Mutations in a minibinder against a bacterial DNA methyltransferase

The target is a site-specific DNA-methyltransferase (adenine-specific) from Bacteria, possibly a single domain of the whole protein.

Target sequence: MDIDYKLDEPWAILSAIEQSIKQKIESVGTPLKDWDIRINYGIKTGLNEAFIISKEKRDELVKADPKSDEIIRPILRGKDIKRYEYDFQNIYLINTHNGYVDENGNAVSPINIDDYPAVKEWLDSEEWNKNPKKGNSFKRLSERTDQGVTPYNLRSLAYMDDFLKRKIVFSRISGTEPKFSLDTENHFTNDTGYIISGEHLDYLLDMLVSDIIWFAFKTYYMGGGIDKEFKVNNLLNLPVPLPSTDAIKLTDEEMKFIAENIE

Starting design of the binder: LRNLSPKERREREANIKEHEIIDEQYSVLMEYLEENGINDLDDEEEASIVFDFFFAFKDYALAQGVEITDVSVDEALEMFVEFLEEYFA

Folding the sequences together gives this model.
């Protein structure tokens, strides 16, 4: 009998219990792409060794020139992000941003590096003249493509303000557990860390790490499980109940099935 | 769930399409890297190189007057293949 698949879908074999769970989740949930949220990737520097610095280097720059503290910000990597927590490694971004328009419509000018002489001296060091490996993006500061109005400036980002707010942070590399957490301390993320900004973040975090929603994501939306990086578009298609809707009602058998198959 | 203004809807649609482009280019990029002797990447290196090529591609398209979110995902992916052919030529 050919009841194992739907028209216009890839051949997928779901058991009756898996189809029942899927139907119930999809009947209650709203896809994240329809939520009042934004999902964005983190900062791409083009030369991490220059722009992502240790605490010791940060302290040195701030001691040499206290204005350095205005543009040096804590940063998380994707691998630092865990379920409900993150393990800050005392690493910092030199945020020589390229200007942006804030959410009030006010223009924020690009950082002028001449206002930050200690940071400028660091970025001018000969260390950044190493020859890149073939196929690698490591280049001298002035030769990298990921720059702004000067080689000292980072690439423009329209969502720069979103790093300065409460947000969910998550890793591109998911593994076997939901690595989502709430940042209330204004960390930046690098290009292996994503952010979710918008409404209902505490509720959404609880849903994303819940057994029911995480099982649904892994089973129906993650796209086969061979890649260790999950696709953000798959996350955007994930139906999650809005706070105003009734909870997903599953049978005891369905809940047991999820518990046995989530790991 | 609130009603979005036309501007907000366009921005949301562009954000969704950008993620779709990033996701679709991944396997194509991995094939080109392997064919050109770039393999043995750990998970962090692989994630980083995906974004290296994505931003280089955005710059390539912009130099031709194309904002990649203004075209279809299929058109963006065709341009990405052209970009990779030039890059590895």
């Amino acid at each position: 009998m050919d009841i194992d698949y739907k028209l216009d879908e890839p051949w997928a074999i779901l058991s009756a219990i898996e189809q029942s769970i899927k139907q119930k989740i999809e009947s209650v949930g709203t896809p994240l792409k329809d939520w009042d949220i934004r999902i964005n990737y983190g900062i791409k520097t083009g030369l991490n060794e220059a722009f992502i610095i240790s605490k010791e280097k940060r302290d040195e720059l701030v001691k040499a020139d206290p204005k350095s503290d205005e543009i040096i910000r804590p940063i998380l990597r994707g691998k630092d992000i865990k379920r409900y927590e993150y393990d800050f490694q005392n690493i910092y971004l030199i945020n020589t941003h390229n200007g942006y328009v804030d959410e009030n419509g006010n223009a924020v000018s690009p950082i002028n590096i001449d206002d930050y002489p200690a940071v400028k001296e660091w970025l001018d060091s000969e260390e950044w003249n190493k020859n890149p490996k073939k196929g690698n993006s490591f280049k001298r500061l002035s030769e990298r493509t990921d720059q702004g109005v000067t080689p000292y400036n980072l690439r423009s980002l329209a969502y720069m303000d979103d790093f300065l707010k409460r947000k969910i942070v998550f890793s591109r590399i998911s593994g076997t557990e939901p690595k989502f957490s709430l940042d209330t301390e204004n960390h930046f993320t690098n290009d292996t860390g994503y952010i979710i900004s918008g409404e209902h973040l505490d509720y959404l975090l609880d849903m994303l790490v819940s057994d029911i929603i995480w099982f649904a994501f892994k089973t129906y939306y993650m796209g086969g499980g061979i890649d260790k990086e999950f696709k953000v578009n798959n996350l955007l298609n994930l139906p999650v109940p809005l706070p105003s809707t009734d909870a997903i009602k599953l049978t005891d058998e369905e809940m047991k099935f999820i518990a046995e198959n989530i790991e | 769930l609130r009603n979005l203004s036309p501007k907000e809807r366009r921005e949301r649609e562009a954000n969704i399409k950008e993620h779709e482009i990033i996701d679709e280019q991944y396997s194509v990029l991995m094939e080109y890297l392997e064919e050109n002797g770039i393999n043995d990447l750990d998970d962090e290196e692989e994630a980083s190189i995906v974004f290296d090529f994505f931003f280089a591609f955005k710059d390539y398209a912009l130099a031709q007057g194309v904002e990649i979110t203004d075209v279809s995902v299929d058109e963006a992916l065709e341009m990405f293949v052209e970009f990779l052919e030039e890059y590895f030529a």

Everything reported here, structures and outcomes alike, is an in silico prediction of binding, based on how a model scored each interface, and nothing was measured.

The first mutant, M30Y + F55M, was made from the starting design, and its predicted binding was about the same. M30, in the binder's first helix, had no lasting contact with the target, and neither did the tyrosine. F55, in the second helix, rested against the target's Y41, K44 and R155. Methionine kept Y41 and R155 but lost K44, while the binder's S48 gained a hydrogen bond to target D191. Methionine is also large and nonpolar, which may be why the exchange cost little. The starting design remained the current lead.

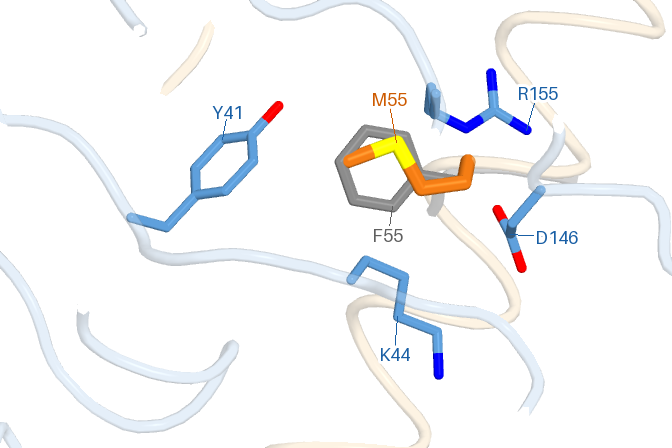
Close-up of F55M, with the old side chain in gray, the new one in orange and the target's Y41, K44, D146 and R155 in blue. Dashes in these pictures mark polar contacts in a single prediction; a bond that most other predictions lack is treated as absent in the text.

The next mutant, E45D + F55M, was predicted to impair binding severely, and the starting design stayed in place. E45 lies in the second helix and had made no lasting contact; aspartate keeps its negative charge on a shorter side chain. F55 again gave up its place beside target Y41, K44 and R155. The model did not settle on a reliable placement for this mutant, so there are no new contacts to read. F55M had done little harm beside M30Y, which points towards E45D or the pairing, but neither mutation was tested alone and the contacts do not explain the drop.

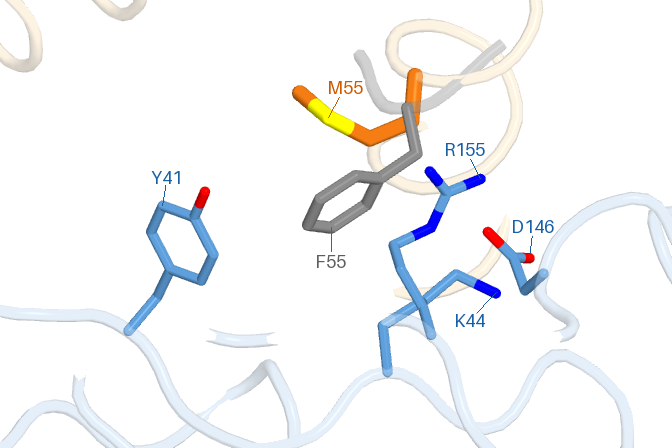
Close-up of F55M, laid onto the earlier design's pose, with the target's Y41, K44, D146 and R155.

D43E + F55E came out far behind in the prediction, and the current lead was unchanged. Both residues sit in the second helix. D43 had lain against target I173 and K228, with a salt bridge to K228, and glutamate keeps that charge. At position 55 the change was greater: an aromatic ring beside target Y41, K44 and R155 became a charged chain. Again no dependable pose emerged. Losing the nonpolar surface at 55 is a plausible cause, since methionine had been tolerated there in one pairing, but D43E cannot be cleared.

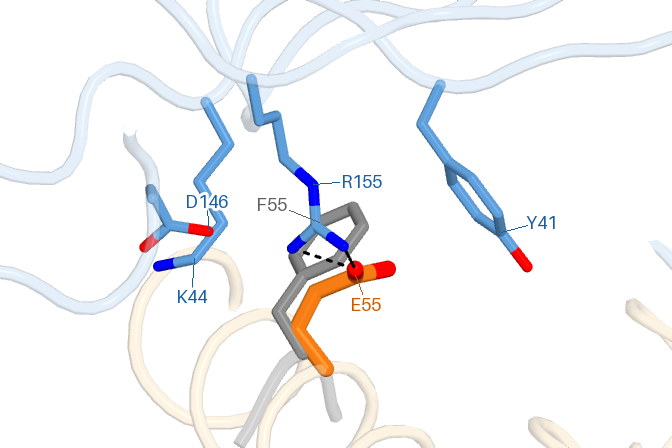
Close-up of F55E, with the target's Y41, K44, D146 and R155.

With Q25L + E45D, computed binding went up, a plain gain though not a large one. Neither residue, Q25 in the first helix or E45 in the second, had touched the target steadily. L25 still did not, and D45 only grazed target K133. The clearer changes came from unmutated binder residues: H19 now lay against target I39, E24 formed a salt bridge with K231, and Y26 formed a hydrogen bond to E229, while I16 lost its contact with K33. How the two mutations brought this about is not clear from the contacts. E45D had been part of a poor mutant earlier, so its effect seems to depend on what accompanies it. Q25L and E45D were both carried forward in the new current lead.

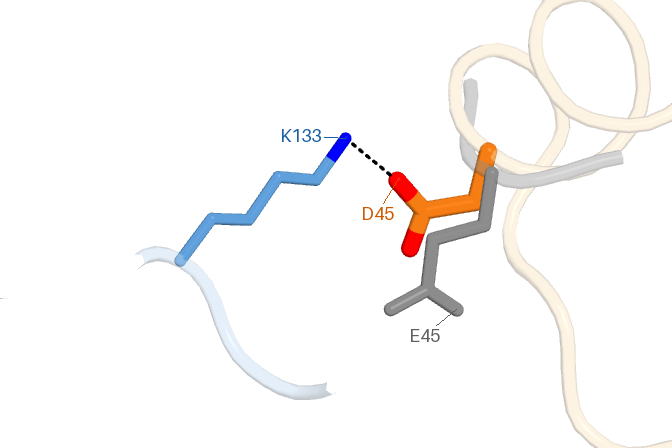
Close-up of E45D, with the target's K133.

E44T + D45W was computed to be unfavorable, by a plain margin, and was not kept. In the current lead, E44 in the second helix lay against target K79 and T192 and formed a hydrogen bond to T192. Threonine, shorter and uncharged, held none of this. W45 did find new surface on target K79, I173 and T192, but the binder shifted in its pose, and Y26 and D43 lost their contacts with E229 and I173. The bulk of tryptophan may have helped to cause that shift, though the two mutations were not separated.

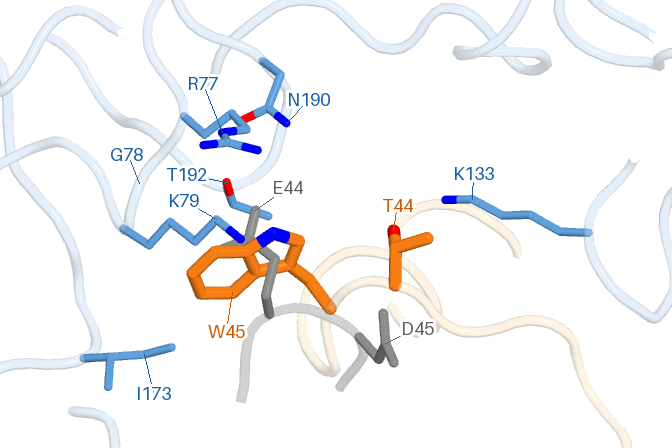
Close-up of E44T and D45W, with the target's R77, G78, K79, K133, I173, N190 and T192.

In the mutant A47P + F51L, the modelled interface deteriorated sharply, so the current lead stood. A47, in the second helix, had rested on target T192; proline made only slight contact with R172 and E229. One turn along, L51 kept the old phenylalanine's contacts with target Y41 and D191 and added K44. Losses appeared in the first helix instead, where H19 left target I39 and Y194 and E24 lost its salt bridge with K231. Proline tends to disrupt a helix, which makes A47P a reasonable suspect, but F51L was present too.

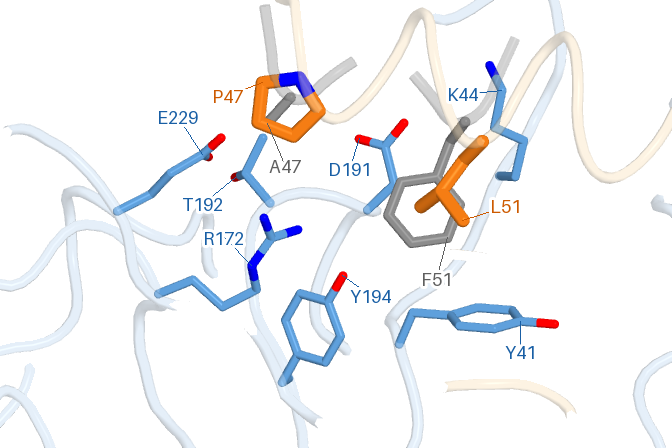
Close-up of A47P and F51L, with the target's Y41, K44, R172, D191, T192, Y194 and E229.

R2D + D23W was predicted to impair binding by a wide margin and was set aside. R2, in the loop before the first helix, had formed a salt bridge with target D36, so aspartate placed a negative charge where a positive one had faced an acid. D23, in the first helix, had a salt bridge with target R172, lay against K231, and used its side chain to hydrogen-bond the backbone of V232 and N233. Tryptophan has no charge to offer there. No trustworthy pose was obtained, and the loss of favorable charge at both sites is a likely but unproven reason.

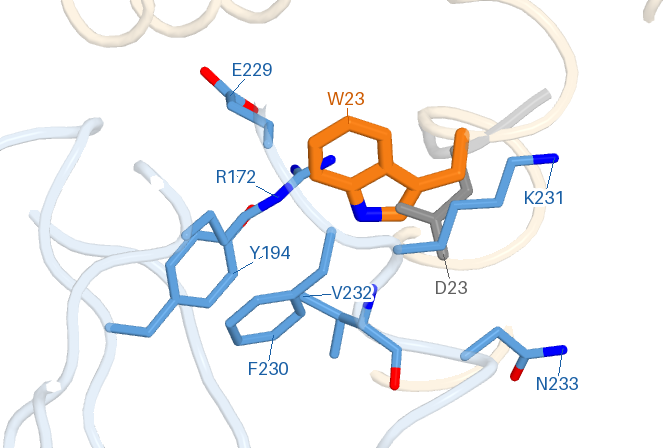
Close-up of D23W, laid onto the earlier design's pose, with the target's R172, Y194, E229, F230, K231, V232 and N233.

D23E + E46S also fell far behind in the prediction, leaving the current lead as it was. E23 kept its contact with target K231 and its bond to the backbone of V232, but lost the salt bridge with R172 and the bond to the backbone of N233. E46, in the second helix, had merely brushed target E229, and serine had no steady contact. Elsewhere, I16 moved off target L236, H19 off I39, and E24 lost its salt bridge with K231. These lost polar and charged contacts may account for part of the drop, but the share of each mutation is unknown.

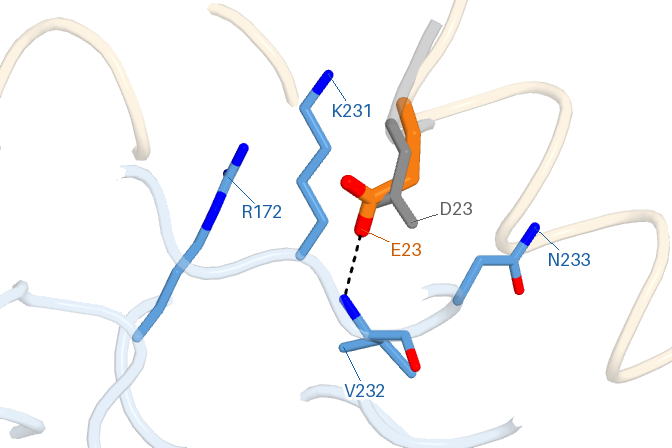
Close-up of D23E, with the target's R172, K231, V232 and N233.

I16L + F54T was computed to be strongly unfavorable, and neither mutation was retained. I16 lies in the first helix against target L236; leucine, of similar size and character, kept that contact and added K33. F54, in the second helix, had rested on target Y41, and threonine made no steady contact there. H19 also lost target Y194. The smaller threonine, without an aromatic ring, probably left Y41 poorly covered, although the pair was only tested together.

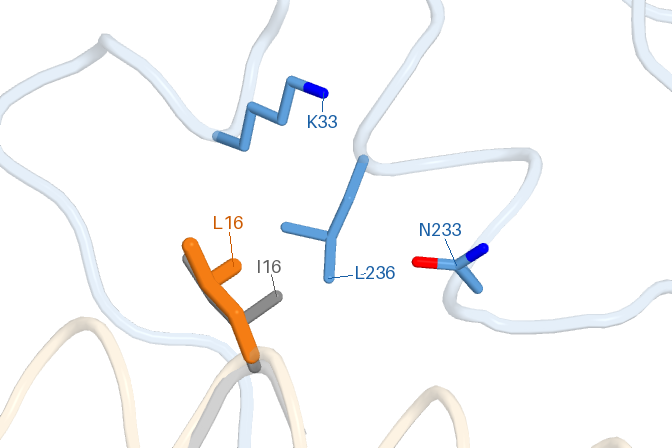
Close-up of I16L, with the target's K33, N233 and L236.

For D43E + F51H, computed binding went down steeply, and the current lead held. On local contacts alone this might surprise. E43 kept target I173 and added K228. H51 kept target Y41 and D191, added Y194, and formed hydrogen bonds to Y194 and to the backbone of D191. Yet L1 lost target L242, I16 lost L236 and H19 lost I39. One reading is that the new polar contacts did not repay the nonpolar ones lost elsewhere, but the contacts do not settle the matter.

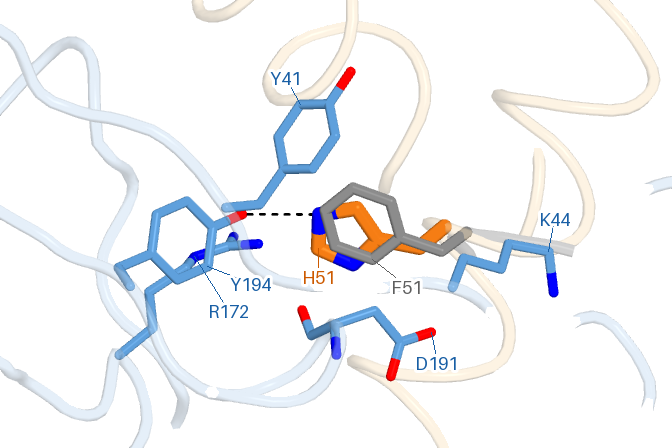
Close-up of F51H, with the target's Y41, K44, R172, D191 and Y194.

D45R + F55W was predicted to leave binding about unchanged, so the current lead was not replaced. R45 lost the slight touch on target K133. W55 kept the phenylalanine's contacts with target Y41, K44 and R155 and reached L157 as well. R12 gained a hydrogen bond to the backbone of D34, and I16 a contact with K33. Against this, H19 lost Y194, D23 its bond to the backbone of V232, and E24 its salt bridge with K231. Gains and losses may simply have offset each other, with another large aromatic side chain serving at position 55.

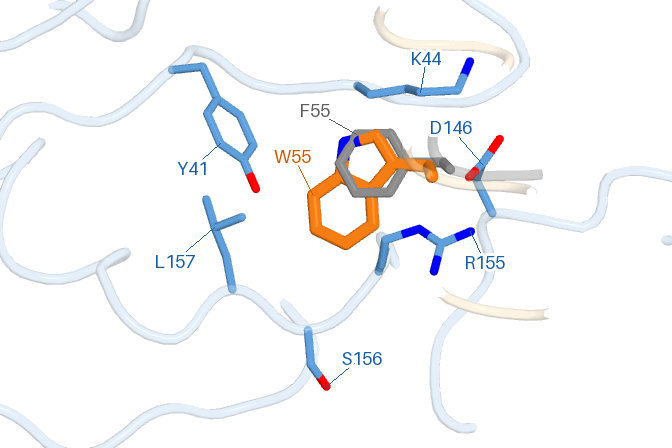
Close-up of F55W, with the target's Y41, K44, D146, R155, S156 and L157.

R2G + F51L came out far behind in the prediction and was not adopted. Glycine has no side chain to continue R2's salt bridge with target D36, and only slight contact remained. L51 still lay against target Y41 and D191, and S48 gained a hydrogen bond to D191. The first helix lost H19's contact with I39, D23's bond to the backbone of V232, and E24's salt bridge with K231. The missing positive charge opposite D36 is a plausible cause, but F51L may have contributed.

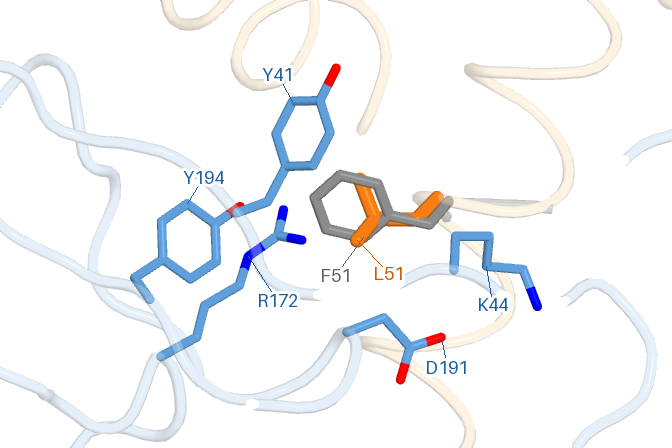
Close-up of F51L, with the target's Y41, K44, R172, D191 and Y194.

In the mutant E46K + S48E, the modelled interface improved by a large margin. Both positions are in the second helix. E46 had only brushed target E229, and K46 made no steady contact. S48 had lightly touched target D191 and T192, whereas E48 formed a salt bridge with K139. A47 now rested on D191, and Y87, in the third helix, lay against G135 and hydrogen-bonded its backbone. Some contacts went: I16 with L236, E18's packing against Y41, and Y26's hydrogen bond to E229. An acid paired with the basic K139 probably helped, though E46K was not tested apart from it. Both mutations joined Q25L and E45D in the new current lead.

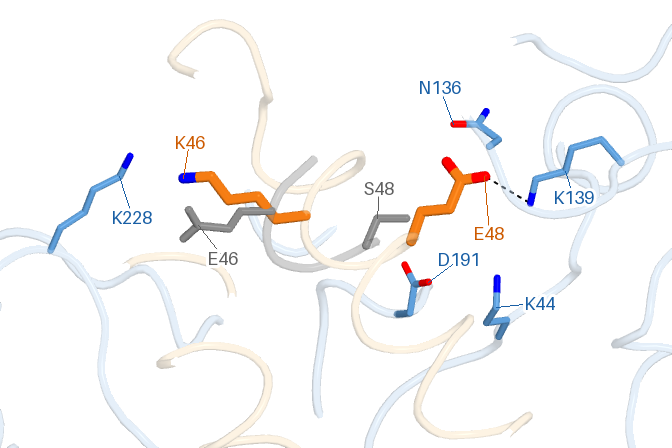
Close-up of E46K and S48E, with the target's K44, N136, K139, D191 and K228.

E20D + Y26F was predicted to impair binding greatly, and the current lead was kept. Both residues are in the first helix. E20 had only grazed target N233, and aspartate did the same. Y26 had lain against target R172; phenylalanine left it for slight contact with I226 and E229. E18 and E44 gained contact with Y41 and K79, but L1 lost L242, H19 lost I39 and A47 lost D191. The lost contact with R172 may matter, though E20D was changed at the same time.

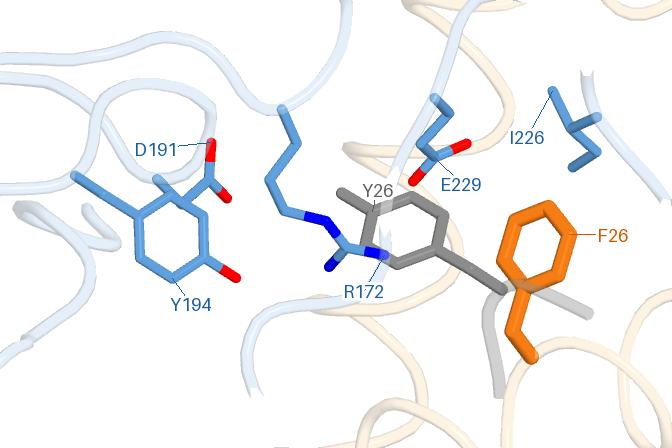
Close-up of Y26F, with the target's R172, D191, Y194, I226 and E229.

D23E + F55M made no appreciable difference to predicted binding, and the current lead stayed. E23 kept its contact with target K231 and its bonds to the backbone of V232 and N233, and M55 kept Y41, K44 and R155. D45 and E48 each formed a salt bridge with K133, and K58 a hydrogen bond to Y41, while H19 lost I39 and Y87 lost G135. Both replacements preserved the character of the original side chain, which may explain the small effect.

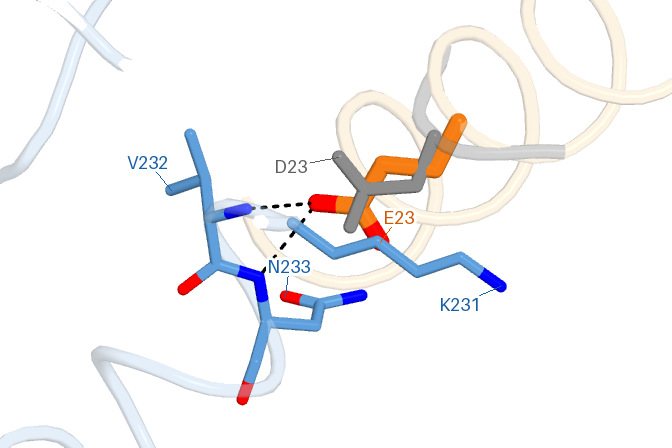
Close-up of D23E, with the target's K231, V232 and N233.

L1G + S27L was likewise computed to be neither favorable nor unfavorable, and was not carried forward. L1, in the opening loop, had lain against target T30, D34, W35 and L242; glycine only touched D34 and L242. In the first helix, S27 had brushed target K231, and leucine rested on it more fully. Y87 lost its bond to the backbone of G135. The nonpolar surface gained at 27 may have made up for that lost at 1.

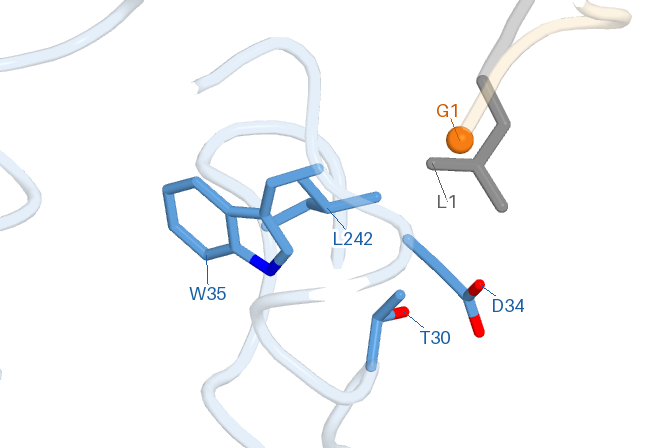
Close-up of L1G, with the target's T30, D34, W35 and L242.

The best design overall was therefore the one carrying Q25L, E45D, E46K and S48E, predicted to bind far better than the starting design.

Final design of the binder: LRNLSPKERREREANIKEHEIIDELYSVLMEYLEENGINDLDDEDKAEIVFDFFFAFKDYALAQGVEITDVSVDEALEMFVEFLEEYFA

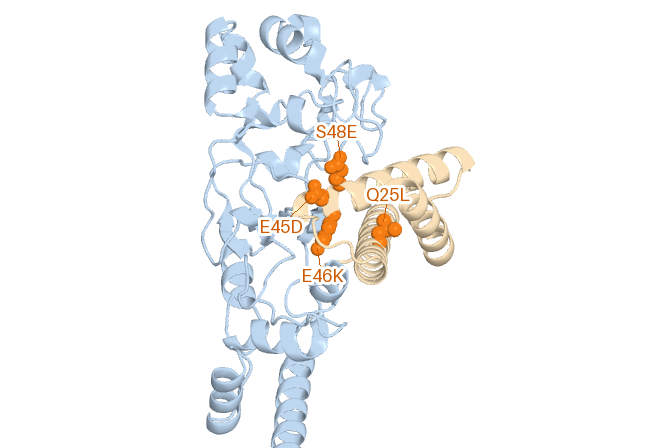
The whole final complex, with the target in pale blue, the binder in pale orange and the side chains that differ from the starting design as orange spheres.

The predictions favor a binder that covers target Y41 with nonpolar side chains and meets the charged residues around it with opposite charges. In the second helix, F51, F54 and F55 carry the nonpolar part. Position 55 accepted methionine or tryptophan in some pairings, but glutamate appeared only in a poor mutant. Every replacement tried at 51 and 54 also fell in poor mutants, always with a partner, so keeping phenylalanine there is the cautious choice. An acid at 48 is favored opposite K139, and D52 and D59, never varied, pair with K44 and R155.

Along the first helix and its leading loop, a positive charge at position 2 suits D36, and an acid at 23 suits K231 and the nearby backbone; glutamate there did well in one setting and poorly in another. R12, N15 and H19, also unvaried, hydrogen-bond the strand and loop around K33 to N40. The predictions advise against removing the charge at position 2, putting proline within the second helix, or trading F54 for a small polar residue, though each of these warnings comes from paired mutations and remains provisional.